# Fitting a nanobody to a CopG family regulator

A surface that mixes charged side chains, greasy methionines and exposed backbone poses a chemical problem: a binder must cover the nonpolar parts without leaving buried polar groups unpaired. Here a nanobody faces such a site on a CopG family transcriptional regulator from Gammaproteobacteria. All structures and binding effects below come from computer prediction, not from the bench.

Target sequence: MRISKTFLAISLLVANMAVSAESKPIDIVVHRSPTCTCCGKWLEHLKENNFNVEDIVTNDVQSIKDKYGVTREMASCHTAIVDGYVVEGHVPANDIKTLLKAKPKVVGIAVPGMVNGSPGMEMGETKDPYKVMSFDRENHAKVFNSYEGTQ

Starting nanobody: QVQLVETGGGLVQAGGSLRLSCAASGNISYILSMGWYRQAPGKQRELVAAIFSKGFIIYADSVQGRFTISRDNAKNAVYLQMNSLTPEDTAVYFCNALIDSPSNPFYGRHYWGQGTQVTVSS

The predicted pose of the binder on its target:
Amino acid sequence: MRISKTFLAISLLVANMAVSAESKPIDIVVHRSPTCTCCGKWLEHLKENNFNVEDIVTNDVQSIKDKYGVTREMASCHTAIVDGYVVEGHVPANDIKTLLKAKPKVVGIAVPGMVNGSPGMEMGETKDPYKVMSFDRENHAKVFNSYEGTQ
Amino acid sequence: QVQLVETGGGLVQAGGSLRLSCAASGNISYILSMGWYRQAPGKQRELVAAIFSKGFIIYADSVQGRFTISRDNAKNAVYLQMNSLTPEDTAVYFCNALIDSPSNPFYGRHYWGQGTQVTVSS
């Protein structure tokens, strides 16, 4: 009689651990121009990775970049804000999650320009290498993560 | 059209030095950054060093203290001085540039060179 109760408790504990793998979606606000066609695929990448996306279409994305301290060197097609951090361009969702866990003293992270093979920019069979850069309010940048290309 | 041309690759013995050059040509408006990537045999392309328009520089950990990136804005050129070379530095070295686009005021475009071979013999 003691053994059967112990087995039932173990089974319920394992099932509960598996169910609790996902947390609440991460809220993110994305500012993009009406002509940014590649941004839509990046928004879908975020939604597939447990983000709740507020999509703000504006003709003045540059004023948002200026407000949040995005330099020309870090700039990309869209600017997002999450938990007080800037996420500039086609940043992989896992890097955003890493940023939010680590909470470093930076302005945010960026993929400068437009990079074939970054999330939402998968054009054909080849991918260019790229870096996710962190940057601060003193305009210093570091490599936050690296992605290899295919060729 | 913008083209990047790398020069200065070659064969060198371990402990030796090489200087790579890359010049951008064509309709160049403003260079936001230039840098070097490398691809070793059987590996994927990785960042080596980059220099930004405002002078900020980054290096890969593996080359810190041995390699020096510099630029000549008048020539639209970037250089990589490679010292204390080891066989692990053997790779094709590629120039990359992020260059401002007059038709897109929000971000620049990436350009790539064809690459130059560096071989370090033991």
């Amino acid at each position: 009689m003691r053994i059967s109760k112990t087995f039932l408790a173990i089974s319920l504990l394992v099932a509960n651990m598996a169910v609790s793998a996902e947390s609440k979606p991460i809220d993110i606000v994305v500012h993009r121009s009406p002509t940014c066609t590649c941004c839509g695929k990046w928004l879908e990448h975020l939604k597939e990775n447990n983000f709740n996306v507020e999509d703000i279409v504006t003709n003045d994305v540059q004023s948002i970049k200026d407000k949040y301290g995005v330099t020309r060197e870090m700039a990309s097609c869209h600017t997002a804000i999450v938990d007080g951090y800037v996420v500039e361009g086609h940043v992989p969702a896992n890097d955003i999650k890493t940023l939010l866990k680590a909470k470093p003293k930076v302005v945010g992270i960026a993929v400068p320009g437009m990079v074939n093979g970054s999330p939402g920019m998968e054009m054909g069979e080849t991918k260019d290498p790229y870096k996710v850069m962190s940057f601060d309010r003193e305009n210093h940048a570091k490599v936050f993560n690296s992605y290899e290309g295919t060729q | 059209q913008v083209q990047l041309v790398e020069t200065g690759g070659g064969l060198v013995q371990a402990g030796g030095s090489l200087r790579l050059s890359c010049a951008a040509s064509g309709n160049i408006s403003y260079i936001l950054s230039m840098g070097w990537y490398r691809q070793a045999p059987g590996k994927q392309r990785e960042l080596v060093a980059a220099i930004f328009s405002k002078g900020f520089i980054i290096y890969a950990d593996s080359v810190q203290g041995r390699f020096t990136i510099s630029r000549d804005n008048a020539k639209n050129a970037v250089y990589l001085q490679m010292n204390s070379l080891t066989p692990e530095d053997t790779a094709v070295y590629f120039c990359n540039a992020l260059i401002d686009s007059p038709s897109n005021p929000f971000y620049g475009r990436h350009y790539w060179g064809q690459g130059t071979q560096v071989t370090v013999s033991s």

Residues are numbered sequentially along each chain, not by an antibody scheme. Substitutions are always in the binder, and each mutant is built from and compared with the reference, the best design so far.

## 1. F106W+Y107V

In the CDR3 loop, F106 rests against target K65, while Y107 covers target loop residues S76, C77, G113 and M114. With both replaced, the nanobody is predicted to bind far more loosely.

No reliable pose emerges. Valine may be too short to span those loops, or tryptophan too bulky beside the target helix.

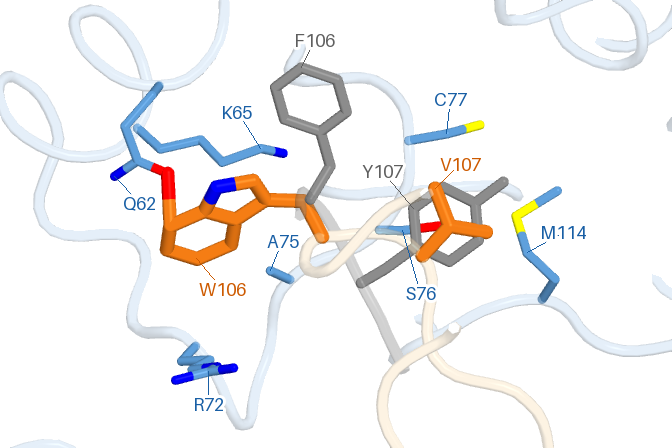
F106W+Y107V near target K65, S76, C77 and M114, with old side chains gray, new ones orange and target residues blue. Dashes in these pictures mark polar contacts in a single prediction; a bond that most other predictions lack is treated as absent in the text.

## 2. D100N+G108A

CDR3's D100 forms a salt bridge with target R72, and G108 grazes target G113 and M114. If tested, this mutant should come out far behind the reference.

Its placement is uncertain. Asparagine removes the bridge's negative charge, while alanine may restrict a loop that needs glycine's flexibility.

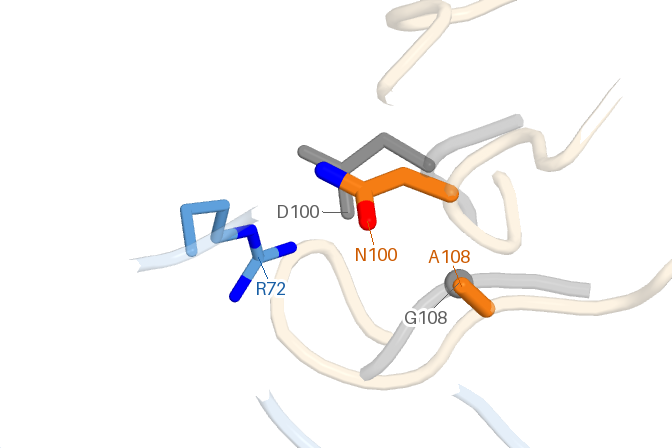
D100N+G108A overlaid on the reference pose, with target R72.

## 3. P105E+Y107I

P105 in CDR3 only brushes target Q62, whereas Y107 lies across the loops carrying target C77 and M114. Predicted binding is severely impaired.

The complex cannot be modelled with confidence. Losing either proline's rigidity or tyrosine's broad ring could be responsible.

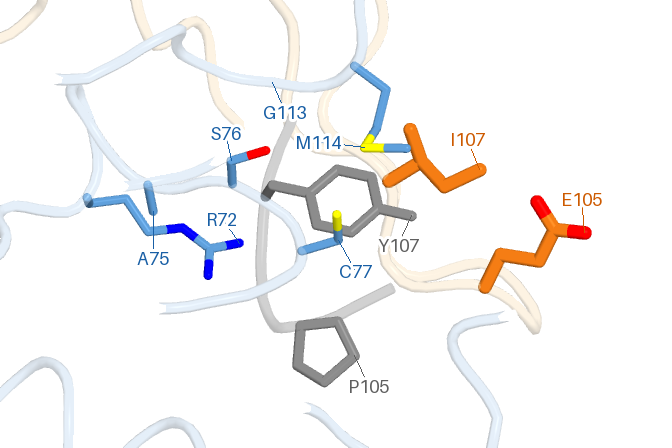
P105E+Y107I overlaid on the reference pose, near target S76, C77 and M114.

## 4. F52K+S53I

In CDR2, F52 leans on target helix residues E73 and M74, and S53 hydrogen-bonds to that same glutamate. Recognition of the target is expected to be much poorer than in the reference.

No dependable arrangement appears. Lysine could in principle pair with the glutamate, but that apparently cannot make up for losing a ring and a hydroxyl.

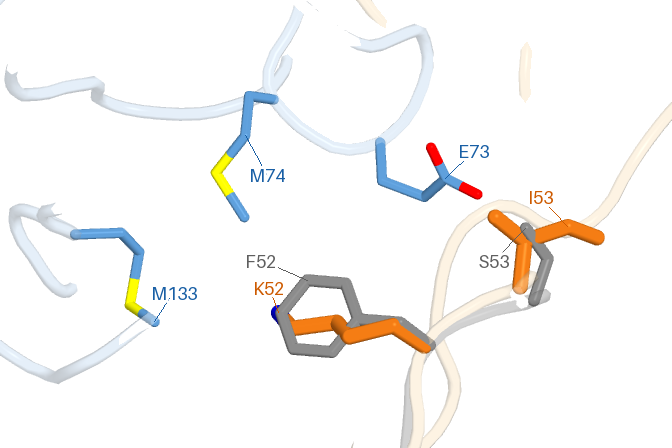
F52K+S53I overlaid on the reference pose, beside target E73, M74 and M133.

## 5. F52Y+H110N

F52 sits against target E73 and M74, while CDR3's H110 hydrogen-bonds to the backbone of target P112. With these substitutions, the modelled grip is looser.

Y52 keeps the old ring's partners, but N110 merely skims target P112 and V115. The missing hydrogen bond is the likelier cause, perhaps because asparagine has less reach.

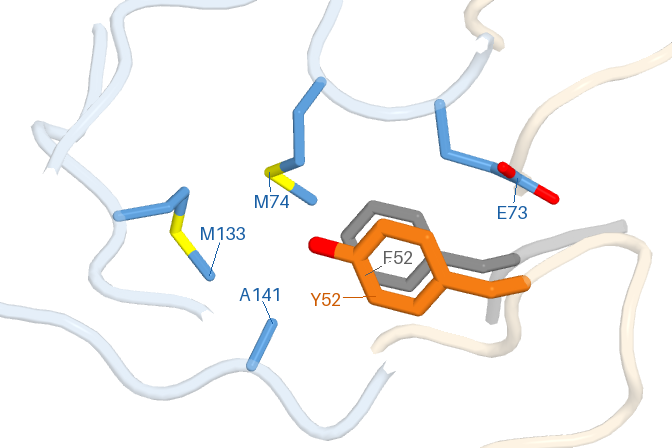
F52Y among target E73, M74, M133 and A141.

## 6. F106W+G108V

F106 contacts target K65, and G108 lies at the edge of target G113 and M114. This pair should trail the reference by a wide margin.

Its binding mode is unresolved. Both substitutions add bulk to CDR3, so crowding is plausible at either position.

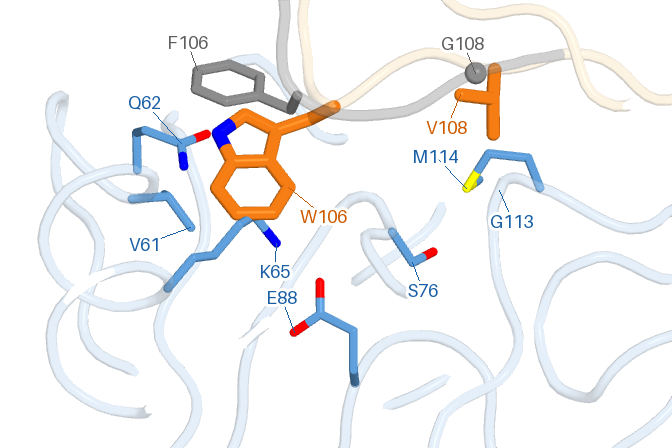
F106W+G108V overlaid on the reference pose, near target V61, K65, G113 and M114.

## 7. F52I+N104L

F52 covers target E73 and M74, while N104 in CDR3 has no steady partner. Binding is predicted to be impaired.

The new contacts cannot be trusted. Branched isoleucine may fit the helix less well than a flat ring, though leucine could also disturb CDR3.

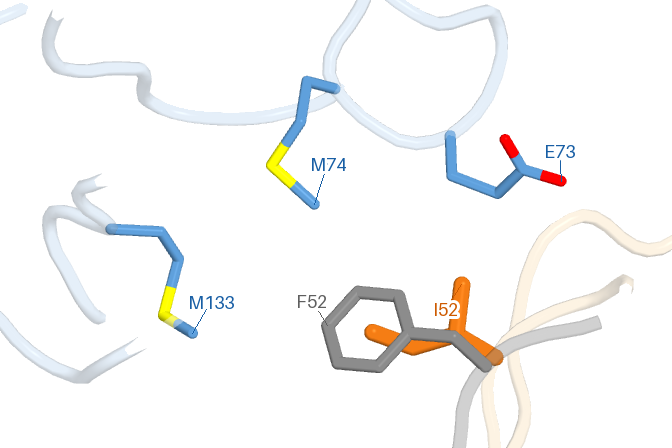
F52I beside target E73, M74 and M133.

## 8. F56Y+Y107R

CDR2's F56 lies against target H140 and A141, and Y107 spans target S76, C77, G113 and M114. Computed recognition is about equal to that of the reference, so the starting design stays.

Y56 adds a hydrogen bond to the backbone of target A141, while R107 retains only target M114. Elsewhere, binder G108 gains a backbone hydrogen bond with that methionine, binder L98 meets target P112, and binder Y37 shifts from target P129 to K131. Gains and losses may cancel.

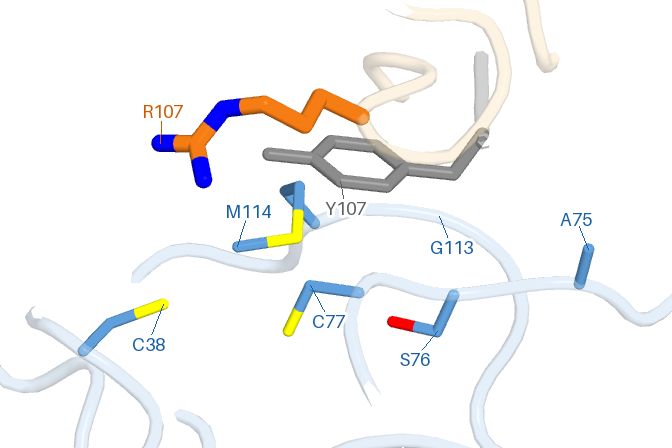
Y107R near target S76, C77, G113 and M114.

## 9. K54R+F106M

K54 in CDR2 touches target E73, and F106 touches target K65. Once both are replaced, the nanobody is predicted to bind more tightly, and this mutant becomes the reference.

R54 stays against target E73 and adds a hydrogen bond to it through its own backbone. M106 reaches target V61 as well as K65, perhaps because a flexible chain follows the helix better than a ring. Either substitution could supply the gain.

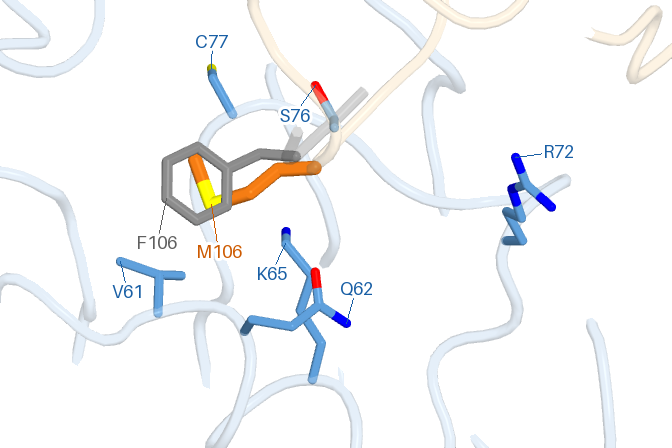
F106M beside target V61, Q62 and K65.

## 10. R54D+D100E

R54 holds target E73, while D100 pairs with target R72. In a test, this mutant should fall far behind the reference.

It finds no convincing pose. Aspartate at 54 probably repels the target glutamate, and the longer acid at 100 may misalign the salt bridge.

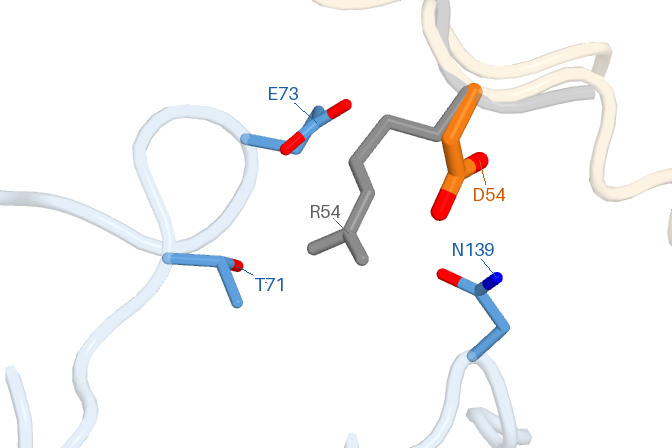
R54D overlaid on the reference pose, with target T71, E73 and N139.

## 11. R54Y+L98M

R54 engages target E73, and CDR3's L98 lightly touches target E73, P112 and G113. Modelled binding is heavily impaired.

The docking is uncertain. Tyrosine removes a positive charge beside an acid, a plausible cost, but methionine may also unsettle the base of CDR3.

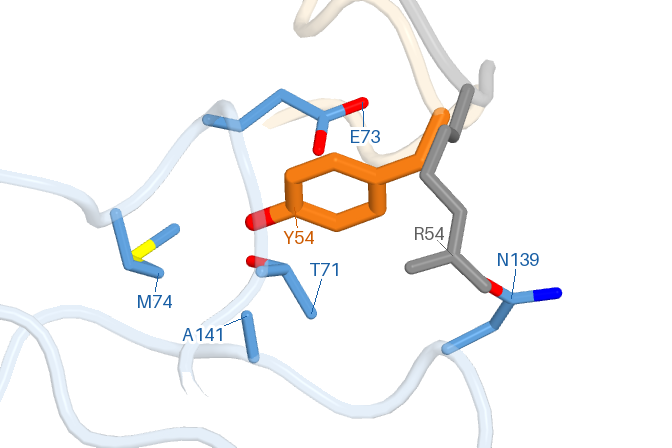
R54Y overlaid on the reference pose, near target T71, E73 and N139.

## 12. I58L+G108V

I58 in CDR2 rests on target strand residues K131 and M133, while G108 skirts target G113 and M114. Predicted recognition is far poorer than in the reference.

No clear pose is available. This mutant shares G108V with mutant 6, which casts suspicion on valine without clearing leucine's different branching.

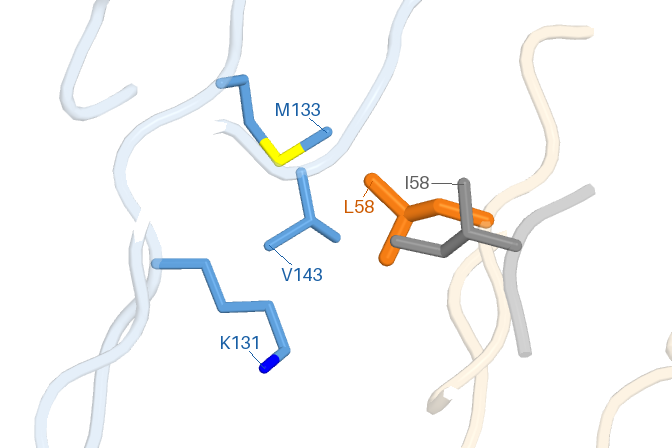
I58L beside target K131, M133 and V143.

## 13. L32G+M106L

CDR1's L32 lies along target R72, and M106 against target V61 and K65. With this pair in place, much looser binding is expected.

The model cannot settle the complex. Glycine removes the side chain that flanks the target arginine, and leucine may adapt to the helix less readily than methionine.

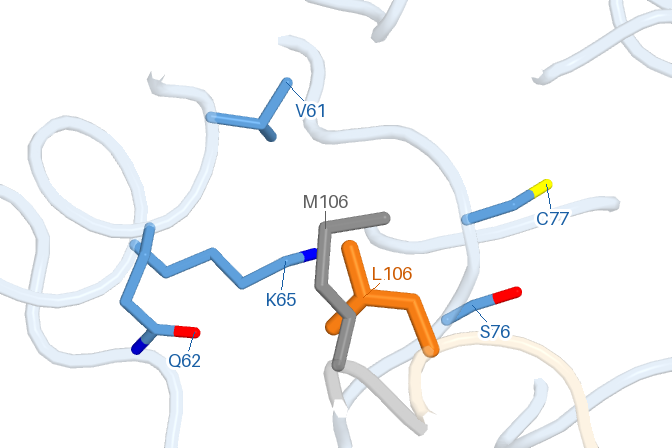
M106L near target V61, Q62 and K65.

## 14. Y30R+F56W

Y30 in CDR1 hardly reaches target R72, and F56 sits on target A141. This mutant should come out ahead of the reference, and both substitutions are carried forward.

W56 covers target H140 and A141 and hydrogen-bonds to the latter's backbone, while binder L32 gains contact with target E73. R30 brings a like charge close to target R72, so tryptophan's larger, hydrogen-bonding ring is the easier explanation, though it is not tested alone.

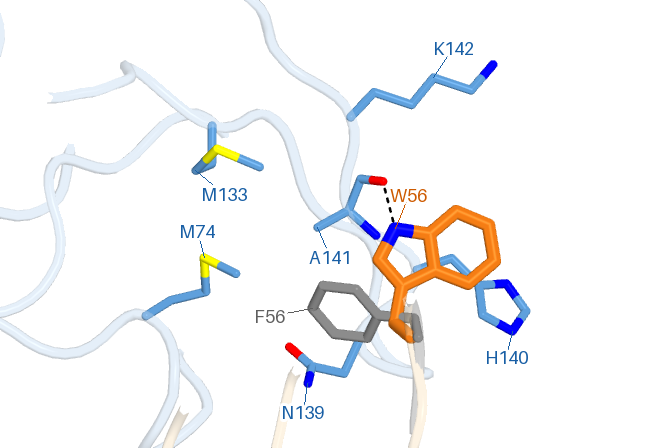
F56W among target M74, N139, H140 and A141.

## 15. L32T+I58A

L32 contacts target R72 and E73, and I58 contacts target M133. In the prediction, binding is badly impaired.

The nanobody has no well-defined placement. Both substitutions shrink hydrophobic side chains, probably leaving gaps against the target's helix and strand.

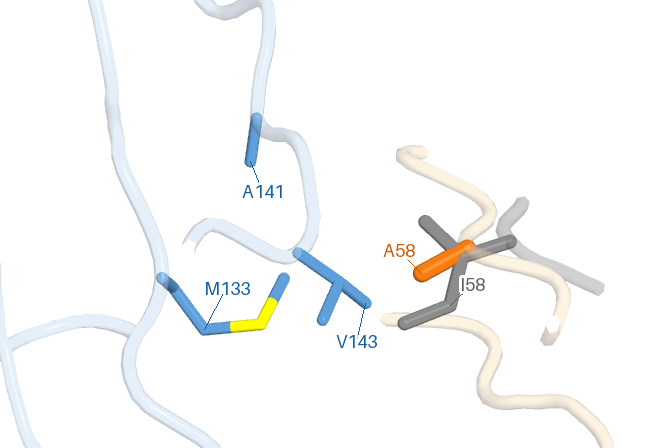
I58A beside target M133, A141 and V143.

## 16. F52M+Y107D

F52 meets target E73 and M74, while Y107 covers target A75, S76, C77, G113 and M114. Recognition is computed to be poorer than in the reference.

M52 keeps only target E73, and D107 scarcely reaches target C77 and M114. Binder L32 and I58 lose target E73 and M133, respectively. Binder L98 and G108 gain the same contacts as in mutant 8, apparently too little to replace the lost packing.

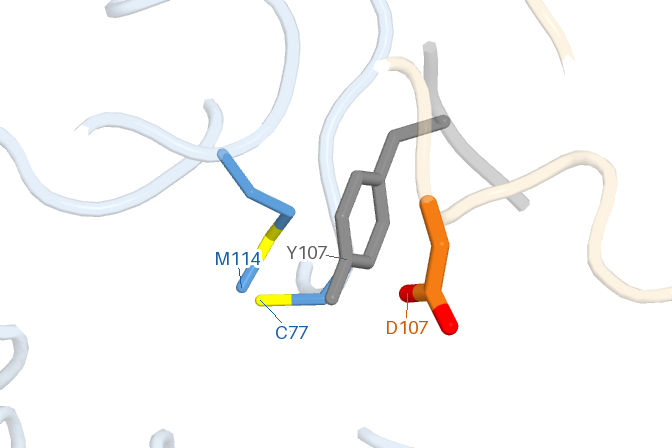
Y107D near target C77 and M114, with the old binder overlaid on the new pose.

## 17. F52Y+S101D

F52 rests on target E73 and M74, and CDR3's S101 makes no lasting contact. With these substitutions, the nanobody is predicted to bind far more tightly, making this the new reference.

Y52 now touches target E73 and M133. Binder framework residue Q44 gains target G149 and T150, hydrogen-bonding to the latter's backbone. D101 has no steady partner, so its contacts explain nothing here. F52Y also appears in the weaker mutant 5, suggesting that its companions matter, and neither substitution can claim the gain alone.

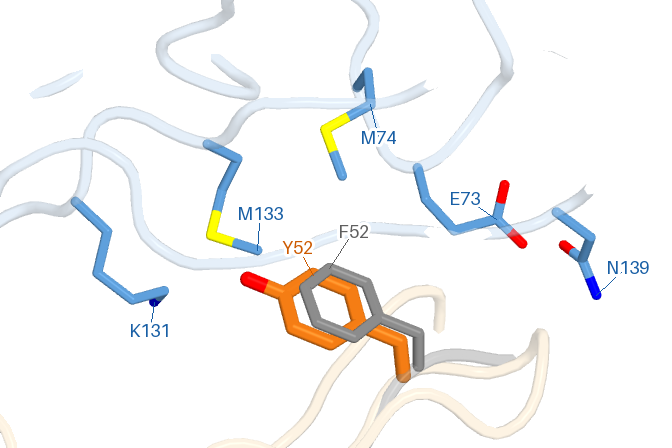
F52Y among target E73, M74, K131 and M133.

## 18. R54Y+W56F

R54 lies against target T71 and E73, and W56 against target E73, M74, N139, H140 and A141. Both hydrogen-bond to target N139, with W56 reaching its backbone. If tested, this mutant should finish far behind the reference.

No trustworthy pose results. Phenylalanine lacks tryptophan's hydrogen-bond donor and tyrosine lacks arginine's charge, so either could loosen CDR2.

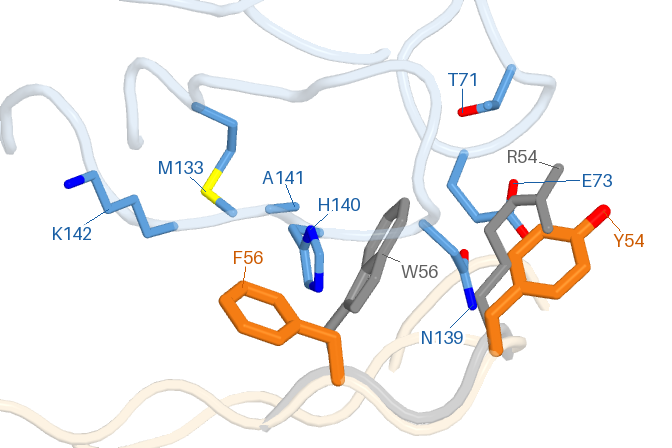
R54Y+W56F overlaid on the reference pose, near target E73, N139, H140 and A141.

## What this target wants

The best design is mutant 17, which carries Y30R+F52Y+K54R+F56W+S101D+F106M. Its interface is modelled confidently, and it is predicted to bind far better than the start.

Final nanobody: QVQLVETGGGLVQAGGSLRLSCAASGNISRILSMGWYRQAPGKQRELVAAIYSRGWIIYADSVQGRFTISRDNAKNAVYLQMNSLTPEDTAVYFCNALIDDPSNPMYGRHYWGQGTQVTVSS

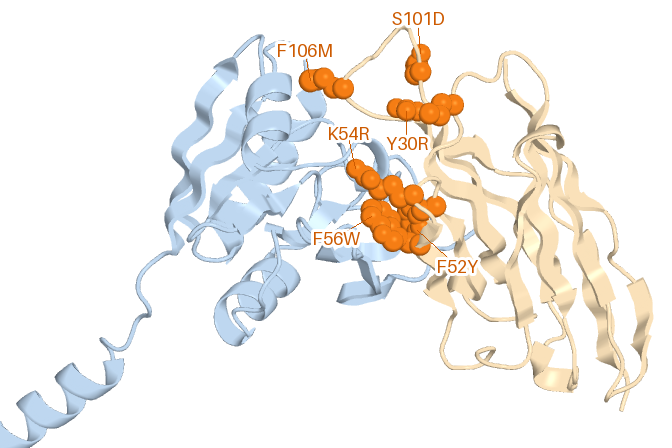
The final complex, with the target pale blue, the binder pale orange and side chains that differ from the start as orange spheres.

The predictions favor a CDR2 that surrounds target E73 and reaches the nearby strands: an aromatic ring at 52, a small hydrogen-bonding side chain at 53, arginine at 54, tryptophan at 56 and isoleucine at 58. Target R72 is best served by binder D100 for charge and L32 for packing.

In CDR3, they favor flexible methionine at 106 against the target helix, tyrosine at 107 across its loops, glycine at 108, and histidine at 110 bonded to its backbone. Arginine at 107 is tolerated alongside F56Y. Binder framework residues Y37, Q44, R45, L47 and W112 extend the interface to target P129, K131 and the C-terminal tail.

The predictions argue against shrinking binder positions 32 and 58, enlarging 108, placing short side chains at 107, or removing the charges at 54 and 100. Because every mutant pairs two substitutions, each of these preferences remains an inference.